# Nanobody design against a phage helix-turn-helix protein

This site asks a binder to solve a mixed chemical problem: acidic, basic and greasy side chains lie close together on helices and a short loop. Covering the apolar surface can stabilize a complex, but any polar group stripped of water along the way needs a new partner. The target is a helix-turn-helix DNA binding domain protein from Caudoviricetes, the tailed phages.

Target sequence: MEDQRVFIMPRRAEGPAGLTTALRQAMDDKEVGVWRLKAACGVSHQTLANLAKGVGGVELKKAERIAAALGVPVGSLFVHKDGAELVGS

Starting nanobody: QVQLVESGGGLVQAEGSLRLSCLVSGDIGDYYVMGWYRQAPGKQREFVARIGAFGKLTYADSVRGRFTISKDNSKKTLYLQMGSLQPEDTAVYYCRLLDYGDYWGQGTQVTVSS

All structures and binding outcomes here are predictions, with no experimental measurements behind them. Numbering runs sequentially along each chain rather than following an antibody scheme. Each step mutates the baseline, the best nanobody so far, and only mutations that improve on it are carried forward.

## 1. Y31P and F54M

Taken on its own, this pair appears in the model to disfavor binding strongly. In CDR1, Tyr31 lies against target Val34 and Ala49 and forms a backbone-to-backbone hydrogen bond with Val34. In CDR2, Phe54 rests on target Arg24, Met27, Asp28 and Ala52. The variant has no reliable binding pose, but losing both rings is a plausible cause, and proline also constrains the backbone.

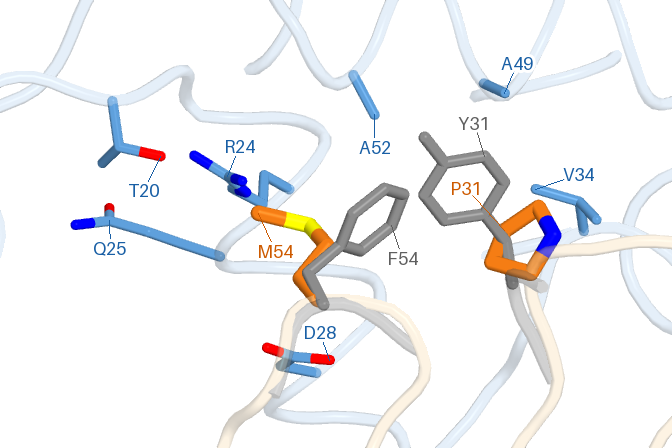
Y31P and F54M, laid onto the baseline pose near target Arg24, Asp28, Val34 and Ala49, with old side chains gray, new ones orange and target residues blue. Each close-up shows one of several predicted models, with close polar atoms joined by dashes; some don't hold up in repeat predictions, and the text doesn't count them.

## 2. D99F and Y100L

As a result of D99F and Y100L, predicted affinity is lost. In CDR3, Asp99 hydrogen-bonds to the target backbone from Gly33 through Arg36, while Tyr100 leans on target Trp35. The model cannot place the variant with confidence. Phenylalanine lacks the carboxylate's hydrogen-bonding oxygens, and leucine has no flat ring, so either could be responsible.

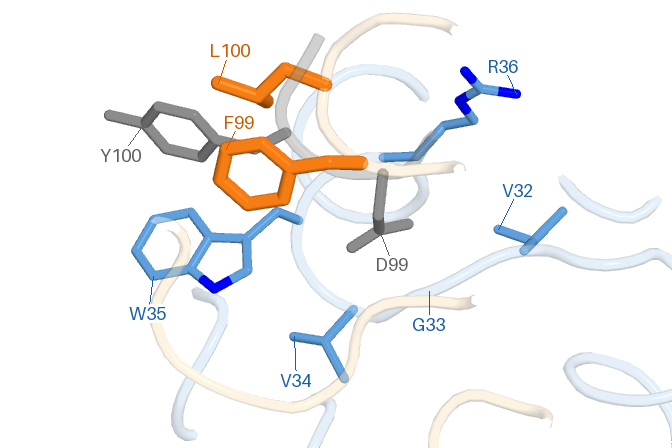
D99F and Y100L beside target residues Val32 through Arg36.

## 3. Y31N and K56L

Y31N with K56L is predicted to weaken binding. Lys56 in CDR2 touches target Asp28 and forms a salt bridge with Asp29. Leucine cannot pair with that charge, and asparagine offers less apolar surface than Tyr31. These are likely costs, though the variant's position is uncertain.

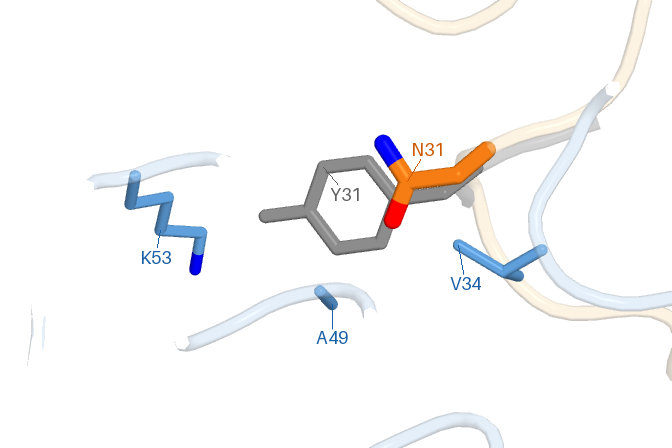
Y31N near target Val34, Ala49 and Lys53.

## 4. Y31G and K56R

Of the two, the baseline and the Y31G/K56R variant, the better predicted binder is the baseline, by far. Arginine retains the charge that Lys56 offers target Asp29, whereas glycine removes the entire side chain at 31 and loosens the loop. Glycine is the likelier culprit, but no dependable pose emerges to check this.

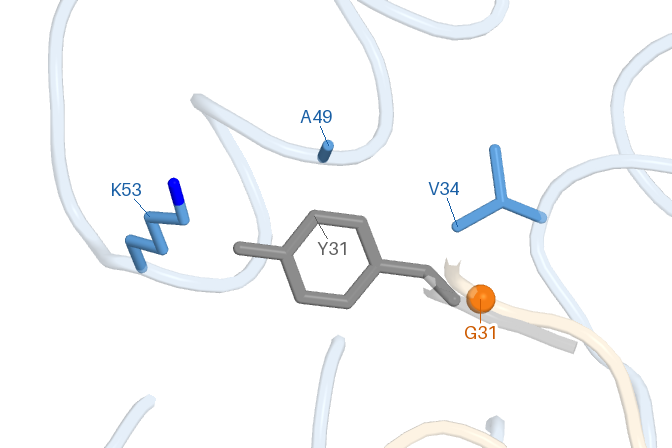
Y31G near target Val34, Ala49 and Lys53.

## 5. Y31M and Y100F

Our calculations indicate that Y31M with Y100F disfavors complex formation. Phenylalanine preserves a ring for target Trp35, and methionine preserves apolar character for Val34 and Ala49, yet the binding geometry becomes uncertain. Hydrophobicity alone may not replace these tyrosines.

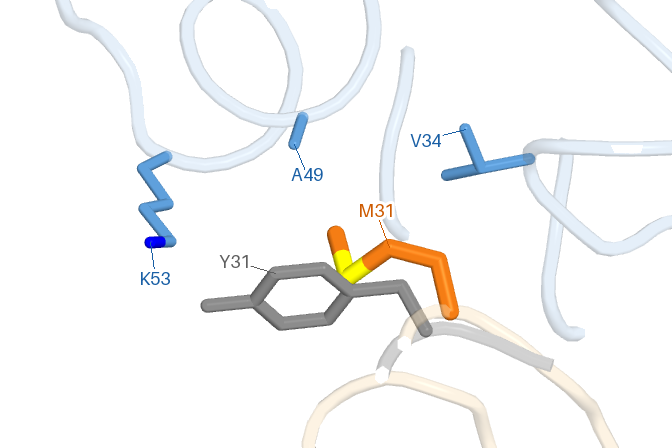
Y31M near target Val34, Ala49 and Lys53.

## 6. Y31D and K56Y

Taken together, Y31D and K56Y appear to be very unfavorable for modelled binding. No trustworthy pose results. Aspartate would bring a charge to the apolar patch that Tyr31 covers, while tyrosine at 56 cannot form a salt bridge with target Asp29.

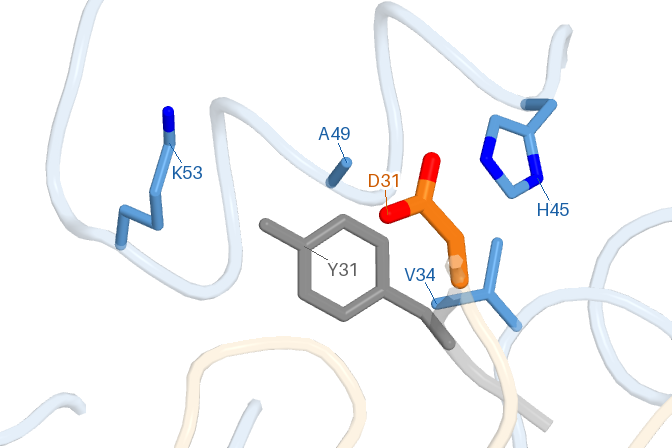
Y31D near target Val34, His45, Ala49 and Lys53.

## 7. V33H and F54S

With V33H and F54S, computed affinity falls. Val33 in CDR1 makes a small hydrophobic contact with target Val32, which bulkier, more polar histidine may suit poorly. Serine is too short to cover the helical surface under Phe54. The variant's new contacts cannot be established.

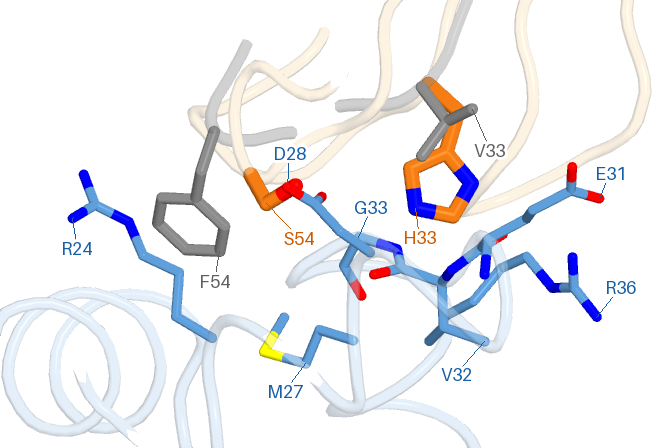
V33H and F54S, laid onto the baseline pose near target Arg24, Met27, Asp28 and Val32.

## 8. L98D and D99V

L98D with D99V weakens predicted binding. Leu98 only grazes target Arg36, so the pair essentially shifts an acid one place along CDR3. The model finds no convincing pose, and a carboxylate at 98 probably cannot take over the hydrogen bonds that Asp99 makes to the target backbone.

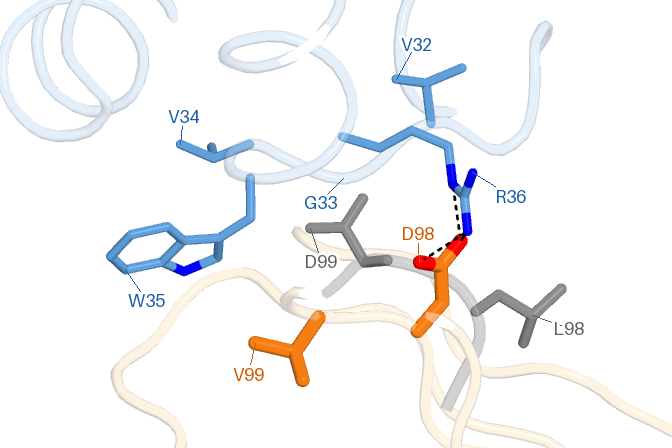
L98D and D99V beside target residues Val32 through Arg36.

## 9. L98I and Y100D

Between the baseline and the L98I/Y100D variant, the model prefers the baseline. Isoleucine is a conservative change at the interface's edge, while aspartate replaces the ring against target Trp35 with a small charged group. The latter seems more disruptive, although the variant's placement is unresolved.

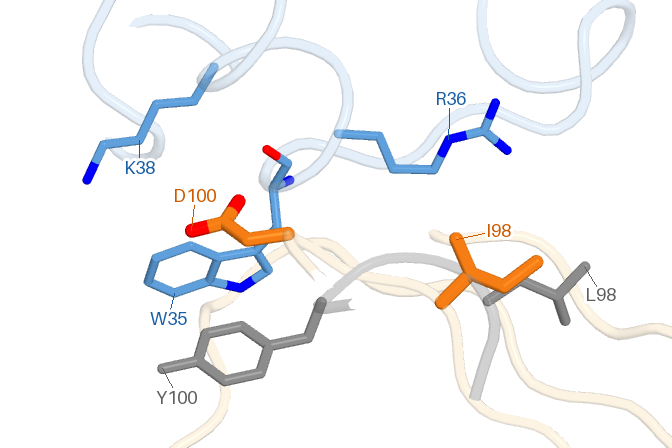
L98I and Y100D, laid onto the baseline pose near target Trp35, Arg36 and Lys38.

## 10. V33P and G52D

Our calculations indicate that V33P with G52D strongly favors complex formation. Pro33 keeps valine's contact with target Val32. In CDR2, Asp52 presses against target Asp28, which glycine only brushed, and elsewhere Asp99 gives up its hydrogen bond to target Val34. These contacts do not explain so large a gain, especially with acid meeting acid. Proline may stiffen CDR1 in a useful shape. This variant becomes the baseline.

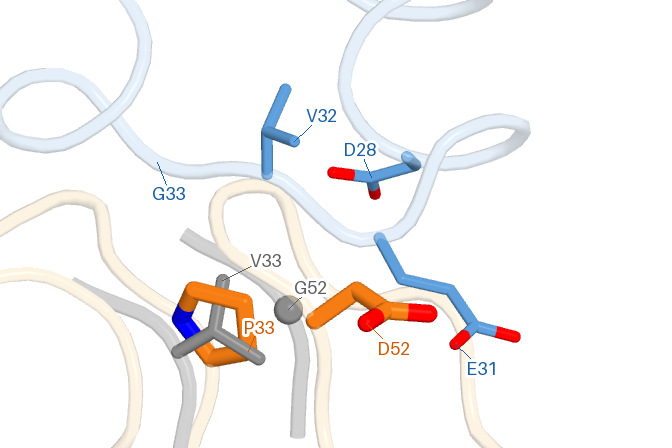
V33P and G52D near target Asp28, Glu31, Val32 and Gly33.

## 11. D52G and K56Y

As a pair, D52G and K56Y appear to disfavor binding heavily in the model. Gly52 withdraws from target Asp28. Tyr56 touches target Pro16 and Asp28 but loses lysine's salt bridge with Asp29. The backbone hydrogen bonds linking Phe54, Gly55 and residue 56 to Asp28 disappear, as does Phe54's packing there. A new hydrogen bond from Tyr31 to target Lys53 apparently cannot offset this loosening of CDR2.

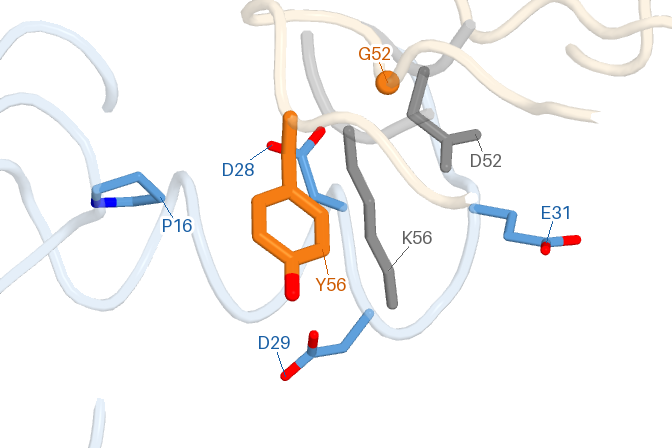
D52G and K56Y near target Pro16, Asp28, Asp29 and Glu31.

## 12. D52G and L57T

As a result of D52G and L57T, predicted affinity is gained. Gly52 again has little contact with target Asp28, and neither leucine nor threonine at 57 consistently touches the target. Tyr100 gains a contact with target Ala39. Removing an acid beside Asp28 may relieve repulsion, but threonine could also help indirectly. Since both steps contain D52G, this result points toward K56Y as the problem in step 11. The new baseline carries Pro33 and Thr57, with glycine restored at 52.

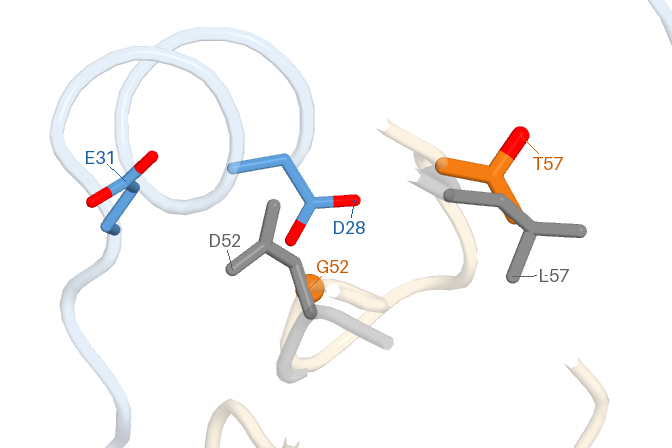
D52G and L57T, with target Asp28 and Glu31 drawn.

## 13. P33L and D99Y

P33L with D99Y is predicted to weaken binding greatly. The nanobody adopts a different pose, with Leu33 against target Asp28 instead of Val32. Tyr99 makes a backbone-to-backbone hydrogen bond with target Val34 but loses aspartate's contacts with Gly33, Trp35 and Arg36. Either larger side chain could have displaced the binder.

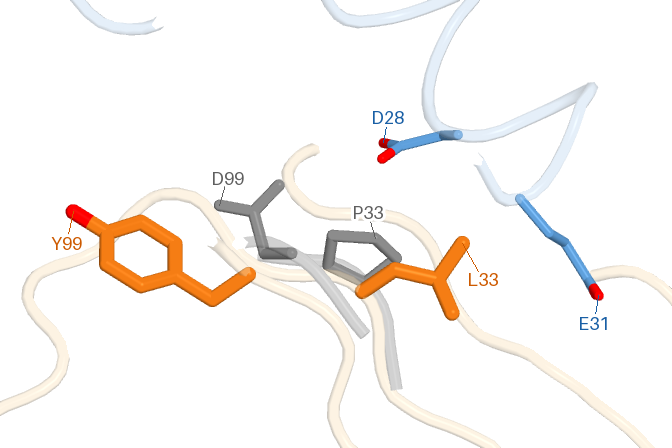
P33L and D99Y near target Asp28 and Glu31, with the old binder laid onto the new pose.

## 14. D30S and Y31S

Of the baseline and the D30S/Y31S variant, the baseline is expected to bind much better. Binder position 30 has no lasting target contact either way. Ser31 keeps the backbone hydrogen bond and packing with target Val34 but no longer reaches Ala49. This suggests that tyrosine's reach matters, though an indirect effect of D30S remains possible.

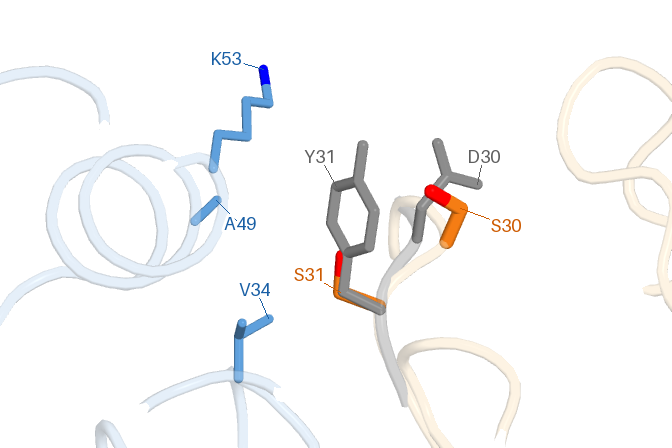
D30S and Y31S, with target Val34, Ala49 and Lys53 drawn.

## 15. Y31N and Y100H

Our calculations indicate that Y31N with Y100H strongly disfavors complex formation. Asn31, like serine, holds target Val34 but misses Ala49. His100 stays on target Trp35 but loses Ala39. Both smaller, more polar residues give up an apolar contact, which may explain the decline.

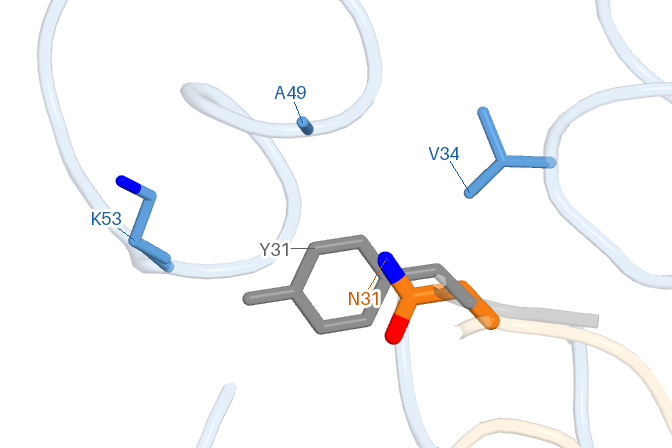
Y31N near target Val34, Ala49 and Lys53.

## 16. R50E and G55V

Taken together, R50E and G55V appear to disfavor modelled binding sharply. Arg50 in CDR2 lies against target Glu31 and forms a salt bridge with it, whereas Glu50 puts like charges close together. Val55 retains the backbone hydrogen bond to target Asp28, and Tyr100 loses target Ala39. Charge repulsion is the simplest explanation, although valine may also strain the turn.

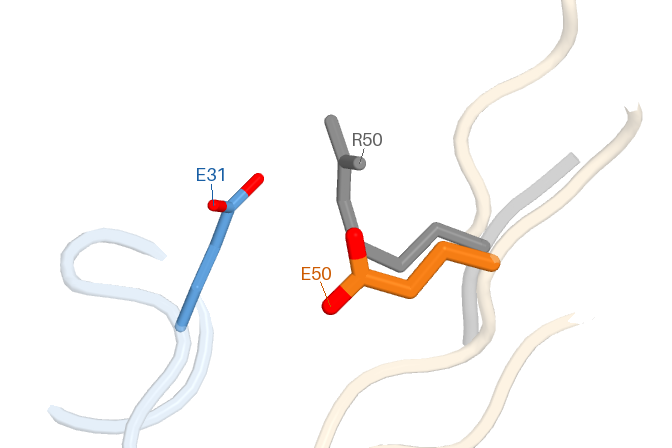
R50E beside target Glu31.

## The best design

The step 12 variant is the best overall. It differs from the start by V33P and L57T, has a confidently modelled interface, and is predicted to bind far better. Both improved designs share Pro33, but neither mutation is tested alone.

Final nanobody: QVQLVESGGGLVQAEGSLRLSCLVSGDIGDYYPMGWYRQAPGKQREFVARIGAFGKTTYADSVRGRFTISKDNSKKTLYLQMGSLQPEDTAVYYCRLLDYGDYWGQGTQVTVSS

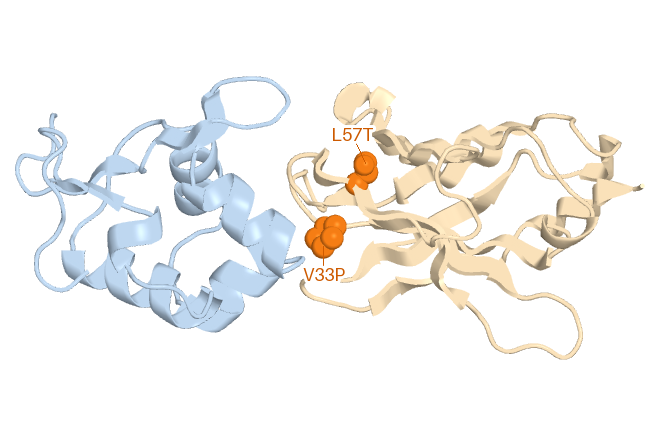
The final complex, with the target pale blue, the binder pale orange and the side chains changed by V33P and L57T as orange spheres.

## What this target wants

The predictions favor large aromatic side chains on the target's apolar patches: Tyr31 spanning Val34 and Ala49, Phe54 covering Arg24, Met27, Asp28 and Ala52, and Tyr100 against Trp35 and Ala39. A compact residue at binder position 33, proline in the best design, suits target Val32.

They also favor precisely placed polar groups. Binder Arg50 and Lys56 supply positive charge to target Glu31 and Asp29, while the small acid Asp99 engages the target backbone at Gly33, Trp35 and Arg36. The CDR2 backbone from Ala53 through Lys56 hydrogen-bonds to target Asp28, with glycine sufficient at binder position 52.

Because every mutation comes with a partner, individual contributions remain inferences. Still, the predictions argue against shrinking the aromatics, replacing Asp99 with a hydrophobic residue, enlarging residue 33, or removing the positive charges that face the target's acidic edge.